# Editing a nanobody against a TrfB repressor domain protein

## The starting design

The starting design is a 116-residue nanobody (VHH) set against a TrfB transcriptional repressor protein domain-containing protein from Methylococcaceae. Every complex described here is a computed model, and every binding outcome is a prediction, not a measurement.

Target sequence: MADADFSRAYAMSPAPEIDNELFERVSRQLRRWSDRSIGVAKSIIIDGLSLSEAASKHDMSPQQANVIRARFVEKADKVRLESFMEREKPKRPNVELDAFKPEILILDEKGYTVEQIISFLAENNVIATATTIRNFLKGN

Starting binder sequence: EVQLVESGGGLVQAGGSLGLSCSASGLTFRIQAMGWYRQAPGKQREFVARITSQGSTLYADTVKGRFTISRDNAKNTVYLQMNSLKPEDTAVYYCSSVDYGGNQYWGQGTLVTVSS

Predicted starting complex, target first:
């Protein structure tokens, strides 16, 4: 067996589990993938083969097997996000700021400080923190 | 750092039984599969058994029906029950784990000697 001191300690978060149900859903969306490519992904993600074992089984390099695995995982992440968005609706935290969006953006463009923008909003009976205004400006 | 620690090796008579265990520690990622490989003197390391996080098992043909792999997910521990042992089962047994990226990790091994 090859040298096992190989390090994979890079700081990326671990990939979430892809169970059989999610695997099949993702596979159905990958209609242009060959049976071989789906087989590589299944060998690693479902059957628990290492990159080297899956590569050998499917007659390719471990590097190519890893590319296929990574692309499958990328698609799985998109499928998970789509599923979340089907269940959940976006929420906005402060409708009052949206009502003054043109004024806030004009004040910012003309060089007024966040504190001055807060003062303007307060004159119009809207209470906001500096953090809220900074986040609003980043989002627009 | 991932560490795999095997235990349970030793000397046993042919026809006997022996149980191995392996615990994983230092995990910051999810283990997809755990399993056992073995290497007899002068031979290449060979697959023995694997169990996935979902409970699916696979055995090498040479051990099927005699060996049973099981897993305690709460303890990140895998077990290998070896029955009807033969002298040709004599080897260093290595615990292995595979993460969801397909990366494989190895223990240091435990010696099993089956006397005739």
């Amino acid at each position: 067996m090859a040298d096992a001191d190989f390090s994979r300690a890079y700081a990326m978060s671990p990939a979430p589990e892809i169970d059989n149900e999610l695997f099949e859903r993702v596979s159905r969306q990958l209609r242009r993938w060959s049976d071989r490519s789906i087989g590589v992904a299944k060998s690693i993600i479902i059957d628990g083969l290492s990159l080297s074992e899956a590569a050998s089984k499917h007659d390719m390099s471990p590097q190519q097997a890893n590319v296929i695995r990574a692309r499958f995982v990328e698609k799985a992440d998109k499928v998970r996000l789509e599923s979340f968005m089907e269940r959940e609706k976006p929420k906005r935290p402060n409708v009052e700021l949206d009502a003054f969006k043109p004024e806030i953006l004009i004040l910012d463009e003309k060089g007024y400080t966040v504190e001055q923008i807060i003062s303007f909003l307060a004159e119009n009976n809207v209470i906001a923190t500096a953090t809220t205004i900074r986040n609003f400006l980043k989002g627009n | 750092e991932v560490q795999l620690v095997e235990s349970g090796g030793g000397l046993v008579q042919a026809g006997g039984s022996l149980g191995l265990s392996c615990s994983a520690s230092g995990l910051t990622f999810r283990i997809q599969a755990m399993g056992w490989y073995r290497q007899a003197p002068g031979k290449q390391r060979e697959f023995v058994a694997r169990i996935t996080s979902q409970g699916s098992t696979l055995y090498a043909d040479t051990v099927k029906g005699r060996f049973t792999i099981s897993r305690d997910n709460a303890k990140n521990t895998v077990y290998l029950q070896m029955n009807s042992l033969k002298p040709e089962d004599t080897a260093v047994y290595y615990c292995s784990s595979v993460d969801y990226g397909g990366n494989q990790y190895w223990g240091q091994g435990t010696l099993v000697t089956v006397s005739s």

Numbering runs sequentially along each chain and follows no antibody scheme.

All three binding loops meet the target. In CDR1, binder Phe29 rests on target Pro14, Gln32 hydrogen-bonds to the backbone of target Ile45, and Ala33 lies against target Gly48. In CDR2, Arg50 covers target Gly48 and Leu49 and forms a salt bridge with target Glu53, while Gln54 hydrogen-bonds to target Glu17. In CDR3, Val98 and Gln104 meet target Ser50, and Gly102 makes a backbone-to-backbone hydrogen bond with target Leu51. Framework Tyr37 hydrogen-bonds to target Glu53.

Each round is built on and compared with the incumbent, the best design so far.

## Round 1: Thr28→Ile + Tyr100→Ile

Binder Thr28 in CDR1 has no stable contact, and Tyr100 in CDR3 only grazes target Glu17, Ile44 and Arg69. The double variant shows much poorer predicted binding, and the starting design remains the incumbent.

The variant cannot be placed reliably on the target. A branched aliphatic side chain may suit this partly charged patch less well than tyrosine, but either edit could be responsible.

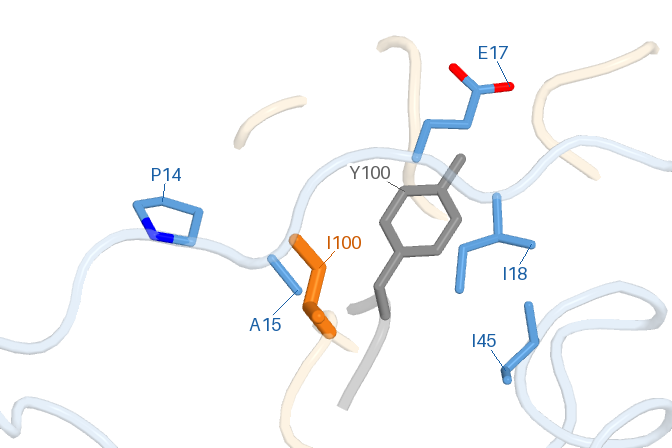
Tyr100→Ile overlaid on the earlier pose near target Pro14, Glu17, Ile18 and Ile45, with the old side chain gray, the new one orange and target residues blue. Here and below, any dashes link polar atoms that lie close in one sampled model; the discussion ignores those that don't recur across predictions.

## Round 2: Ala33→Pro

Binder Ala33 in CDR1 sits against target Gly48. Our model suggests that Ala33→Pro severely hinders recognition of the target, so alanine stays.

No dependable binding mode emerges. Glycine has no side chain and allows a close approach, which proline could spoil by adding a ring, removing the backbone NH and constraining the loop.

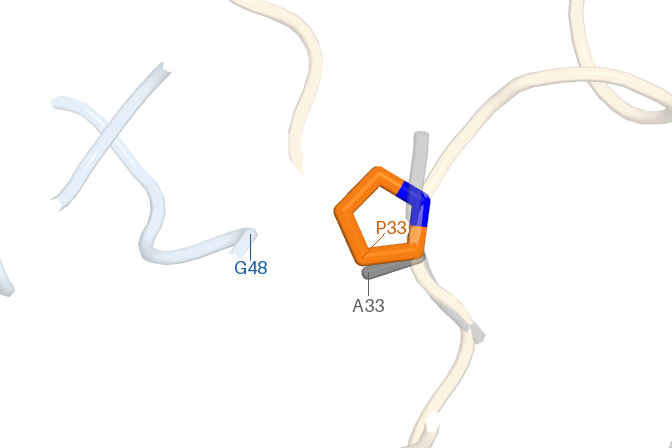
Ala33→Pro overlaid on the earlier pose, beside target Gly48.

## Round 3: Gly102→Tyr

Binder Gly102 in CDR3 pairs its backbone with that of target Leu51. Per the model, binding after Gly102→Tyr moves sharply downward relative to the incumbent, and the edit is dropped.

The resulting complex is too uncertain to interpret. Backbone pairing brings the chains close, so there may be no room for a ring, or the loop may need a shape that glycine adopts most easily.

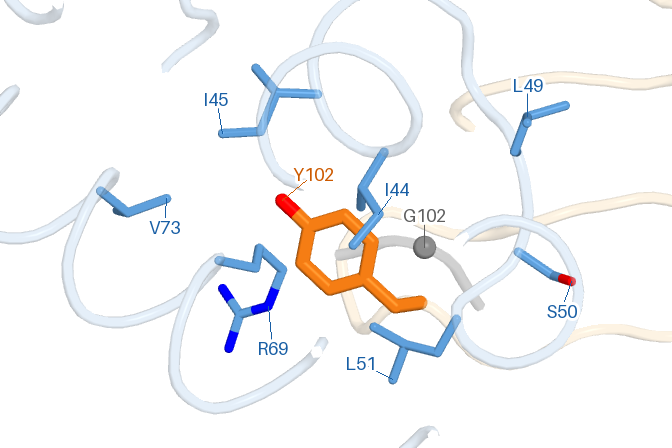
Gly102→Tyr among target residues including Ile44, Ser50, Leu51 and Arg69.

## Round 4: Phe29→Ser

The ring of binder Phe29 in CDR1 lies on target Pro14. Phe29→Ser is predicted to leave the binder holding the target about as tightly, and the incumbent keeps phenylalanine.

Ser29 makes no lasting contact, while binder Ser53 gains a hydrogen bond to target Glu17. Either the ring contributes little or the new bond offsets its loss.

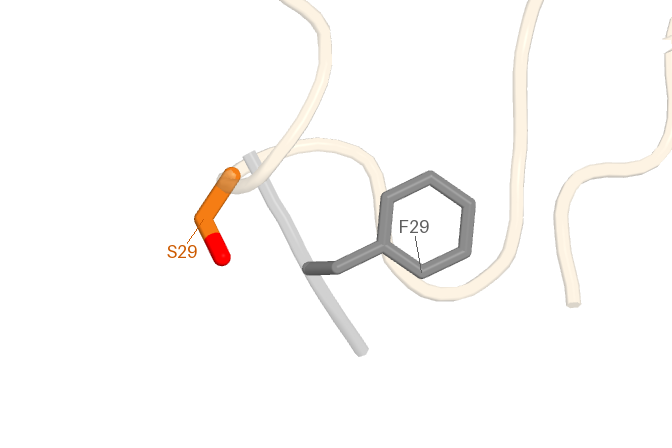
Phe29→Ser with the old binder overlaid on the new pose and no target residue near enough to draw.

## Round 5: Gln54→Asn

Binder Gln54 in CDR2 hydrogen-bonds to target Glu17. The computed verdict on Gln54→Asn is roughly steady binding, and the edit is not carried forward.

Asparagine offers the same amide on a shorter arm and makes no persistent contact. The original bond therefore seems dispensable, perhaps because water can satisfy the same groups.

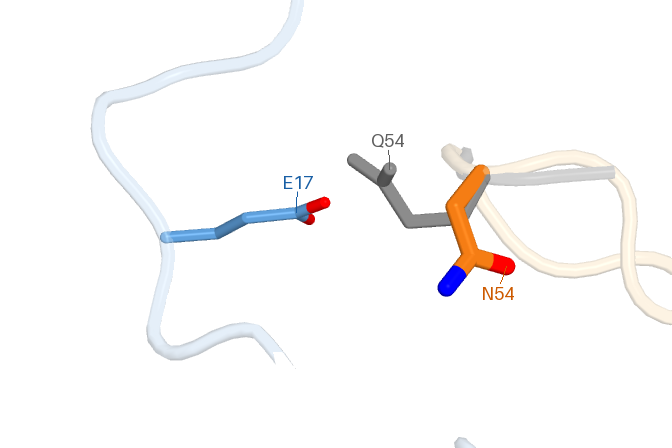
Gln54→Asn near target Glu17, with the old binder overlaid on the new pose.

## Round 6: Gly101→Asn + Gly102→Tyr

In CDR3, binder Gly101 brushes target Leu51, Asn66 and Arg69, and Gly102 holds the backbone bond to Leu51. This variant shows far poorer modelled binding and is set aside.

It finds no convincing position on the target. Tyr102 alone causes a large loss in round 3, so Asn101 evidently fails to rescue it, though its own effect is unknown.

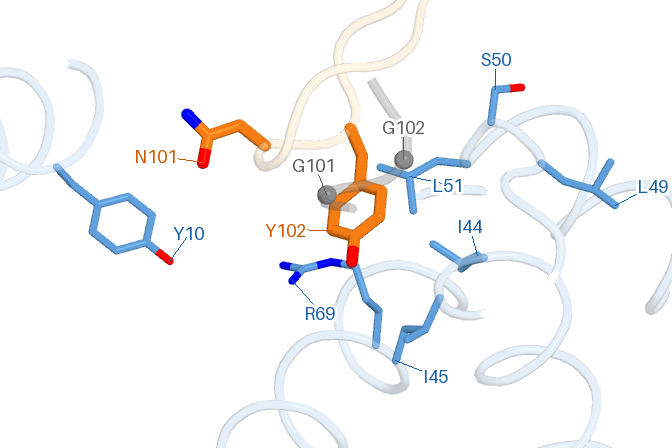
Gly101→Asn + Gly102→Tyr with target residues including Tyr10, Ile44, Leu51 and Arg69.

## Round 7: Val98→Tyr

Binder Val98 in CDR3 nestles against target Ser50. Our model suggests that Val98→Tyr strongly impairs recognition, so valine is retained.

The new contacts cannot be assigned with confidence. Binder Gln104 also meets Ser50, and a much larger side chain may overcrowd that space.

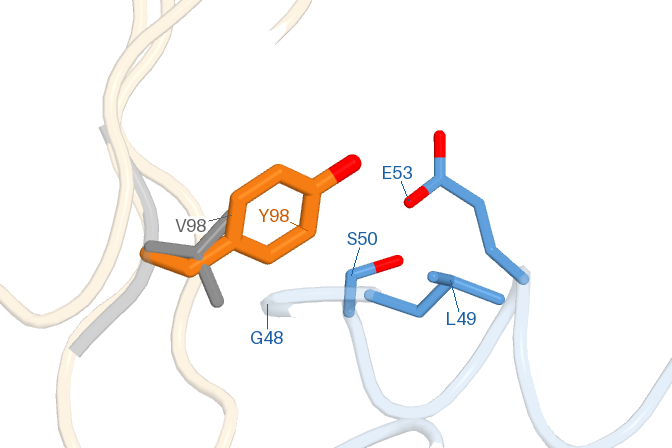
Val98→Tyr overlaid on the earlier pose, with target Gly48, Leu49, Ser50 and Glu53.

## Round 8: Gln32→Gly + Gly102→Asp

Both binder residues hydrogen-bond to target backbone, Gln32 in CDR1 at Ile45 and Gly102 in CDR3 at Leu51. Per the model, binding after these edits falls far below that of the incumbent, which stands.

There is no trustworthy pose to inspect. Gly32 gives up an amide side chain, and Asp102 adds bulk and charge where the backbones meet. Either could explain the loss.

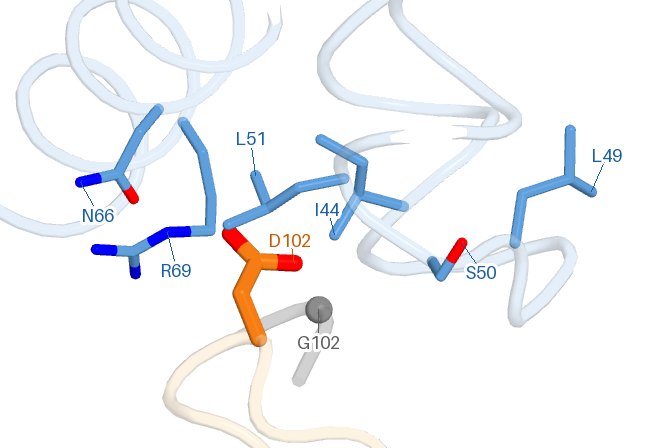
Gly102→Asp overlaid on the earlier pose, near target Ser50, Leu51, Asn66 and Arg69.

## Round 9: Thr28→Val + Arg30→Trp

Neither Thr28 nor Arg30, both in the binder's CDR1, keeps a regular contact with the target. Together, the edits are expected to leave the binder attached much less tightly, and both are discarded.

The model settles on no clear arrangement, and the original contacts do not explain the loss. An altered CDR1 shape is one possibility.

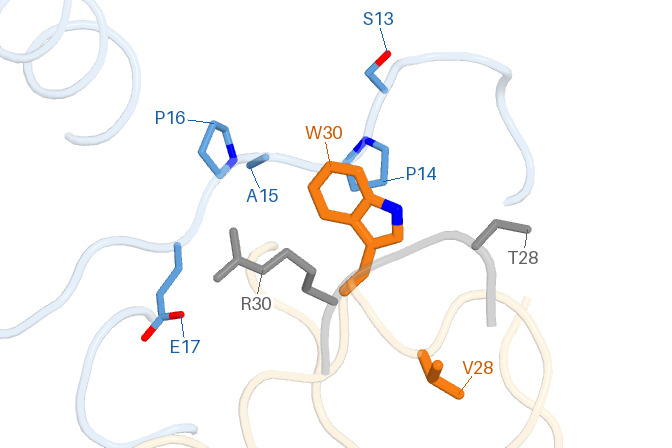
Thr28→Val + Arg30→Trp overlaid on the earlier pose, beside target Ser13 through Glu17.

## Round 10: Thr52→Ser

Binder Thr52 in CDR2 lightly touches target Ile46, Asp47 and Gly48. The predicted verdict on Thr52→Ser is worsened binding, so threonine stays.

The variant's placement is uncertain. Serine keeps the hydroxyl but lacks the methyl group, which may fill a small gap or steady the loop.

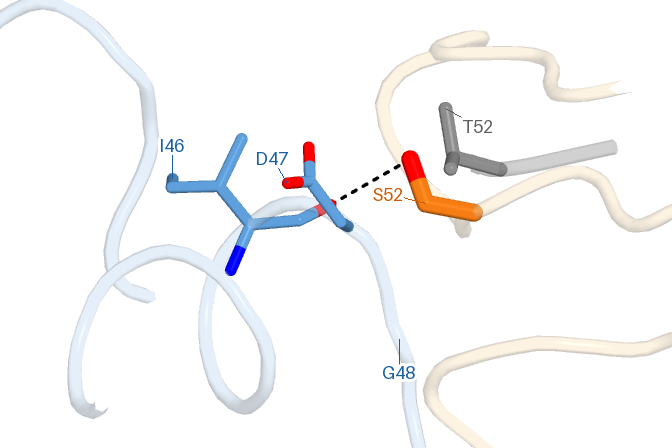
Thr52→Ser beside target Ile46, Asp47 and Gly48.

## Round 11: Leu58→Tyr

Binder Leu58 in CDR2 has no consistent contact with the target. The Leu58→Tyr variant shows better predicted binding and becomes the incumbent.

Tyr58 lies against target Asp47 and hydrogen-bonds to it, and binder Ser53 gains a hydrogen bond to target Glu17. Tyrosine probably helps by reaching farther than leucine and ending in a hydroxyl suited to an acidic partner.

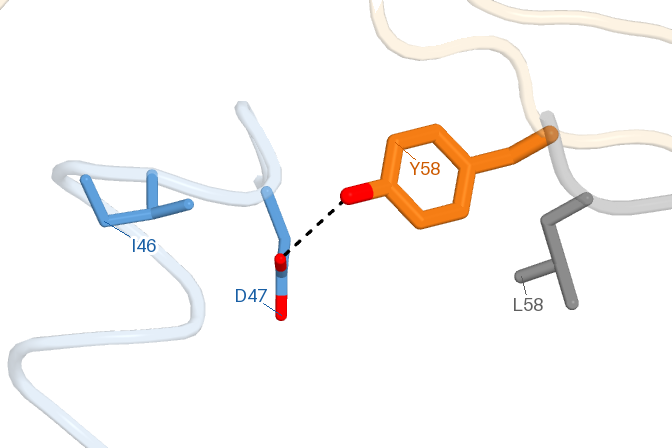
Leu58→Tyr beside target Ile46 and Asp47.

## Round 12: Thr52→Ala + Ser53→Pro

In the new incumbent's CDR2, Thr52 rests on target Asp47 and Ser53 hydrogen-bonds to target Glu17. Our model suggests that the pair of edits hinders recognition, and neither is kept.

The binder shifts, with Ala52 only skimming target Ile46 and Asp47, and Pro53 skimming Ile46. Binder Val98 gains packing against target Gly48, and Tyr100 against target Ile18, but Gln32 loses its bond to the target's Ile45 backbone. The added packing apparently cannot repay the lost contacts, although the effects of the two edits cannot be separated.

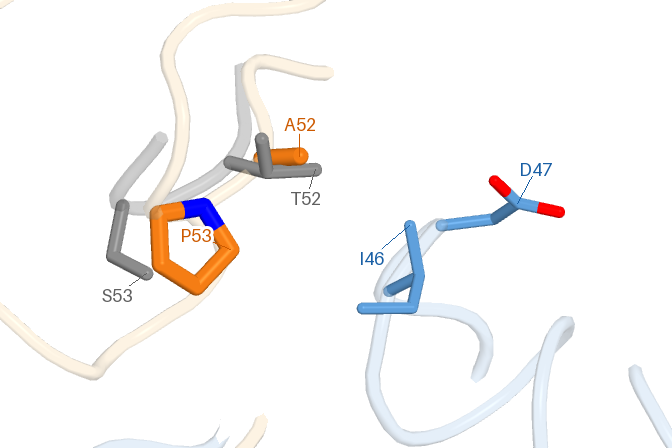
Thr52→Ala + Ser53→Pro near target Ile46 and Asp47, with the old binder overlaid on the new pose.

## Round 13: Phe29→Leu + Ala33→Pro

In CDR1, binder Phe29 now only grazes target Ala11 and Pro14, while Ala33 still sits on target Gly48. Per the model, binding after these edits moves steeply downward, leaving the incumbent in place.

No credible pose results. Proline is the likelier cause, since it is damaging alone in round 2, whereas position 29 tolerates serine in round 4.

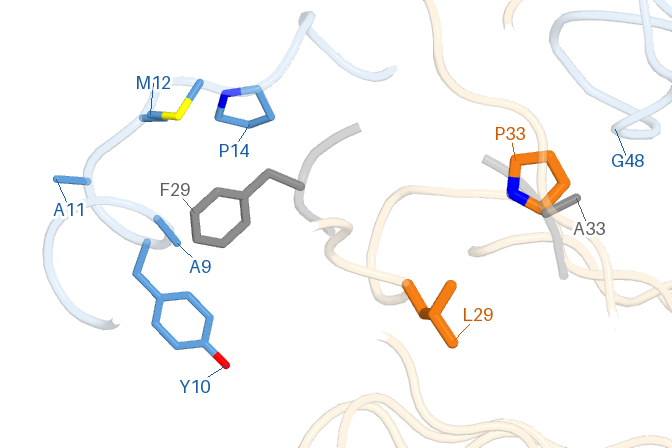
Phe29→Leu + Ala33→Pro overlaid on the earlier pose, with target residues including Ala11, Pro14 and Gly48.

## Round 14: Phe29→Ser + Gln32→Asn

Binder Phe29 brushes target Ala11 and Pro14. Also in the incumbent's CDR1, Gln32 hydrogen-bonds to the backbone of target Ile45 and Ile46 and leans on Gly48. These edits are predicted to leave the binder holding the target much more tightly, and both join Tyr58 in the incumbent.

Ser29 makes only slight contact with target Pro14, while Asn32 bonds to the backbone of target Ile44 and Ile45. The shorter amide may meet this stretch with better geometry. Round 4, where Ser29 alone changes little, points toward Asn32, but that design lacks Tyr58 and Asn32 is never tried alone, so the gain belongs to the pair.

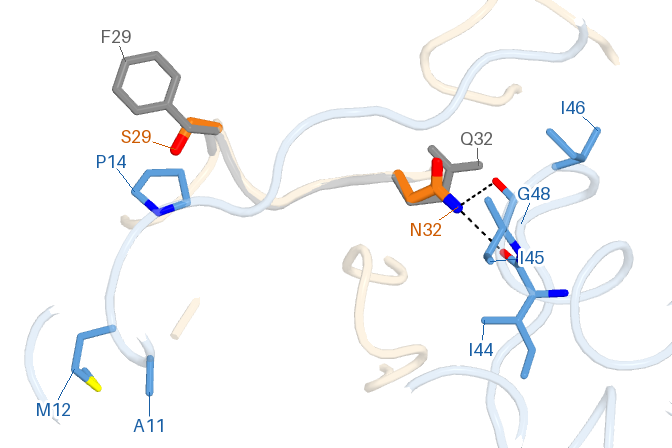
Phe29→Ser + Gln32→Asn with target residues including Pro14, Ile44, Ile45, Ile46 and Gly48.

## Round 15: Tyr58→Lys

Binder Tyr58 in CDR2 presses against target Asp47 and hydrogen-bonds to it. The modelled verdict on Tyr58→Lys is greatly worsened binding, so tyrosine remains.

Despite its complementary charge, Lys58 forms no stable contact. Binder Gln54 also loses a bond to the backbone of target Ile18, although Val98 gains packing on target Gly48 and Tyr100 a hydrogen bond to target Glu17. Flexible lysine may prefer solvent, whereas tyrosine offers a rigid ring and a positioned hydroxyl that both lysine and leucine lack.

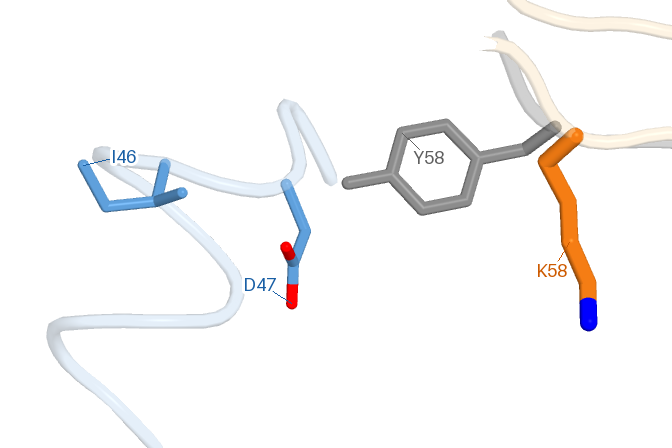
Tyr58→Lys beside target Ile46 and Asp47.

## The resulting design

The best design carries Phe29→Ser + Gln32→Asn + Leu58→Tyr. Its predicted binding is far better than that of the starting design, and its interface is modelled with confidence.

Final binder sequence: EVQLVESGGGLVQAGGSLGLSCSASGLTSRINAMGWYRQAPGKQREFVARITSQGSTYYADTVKGRFTISRDNAKNTVYLQMNSLKPEDTAVYYCSSVDYGGNQYWGQGTLVTVSS

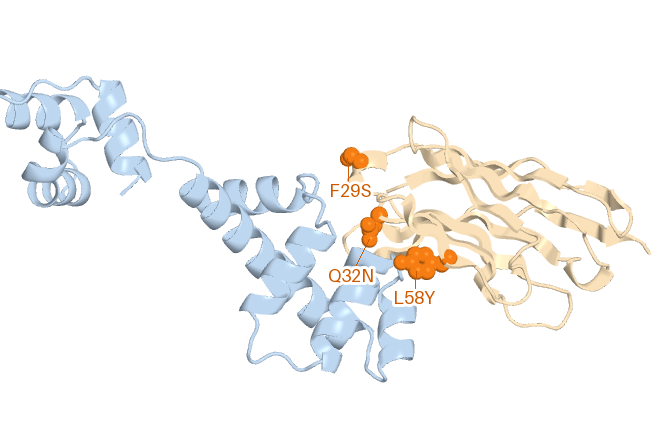
The whole final complex, with the target pale blue, the binder pale orange and the side chains changed from the start as orange spheres.

## What this target wants from a binder

The predictions favor a close fit along target Ile44 through Glu53, with hydrogen bonds to its backbone. At binder position 32 they favor a short amide, asparagine, paired with serine at 29. At 58 they favor tyrosine, which can both pack against and bond to target Asp47, with Thr52 alongside. Where the chains come close, they favor compact binder residues: Ala33 on target Gly48, Val98 on target Ser50 and Gly102 at target Leu51.

Binder Tyr37, Arg50 and Gln104 supply hydrogen bonds to target Glu53, the Asp47 backbone and Ser50, respectively, but no edit tests them. Binder Ser53, Gln54 and Tyr100 cover the target's Glu17 to Asp19 loop, and position 54 tolerates a shorter amide in the starting design.

The predictions argue against proline at 33, bulky rings at 98 or 102, trimming Thr52 to serine, and relying on lysine's charge at 58. They also disfavor the paired hydrophobic swaps at 28 and 30 or at 28 and 100, a reminder that residues with little target contact are not necessarily free to change.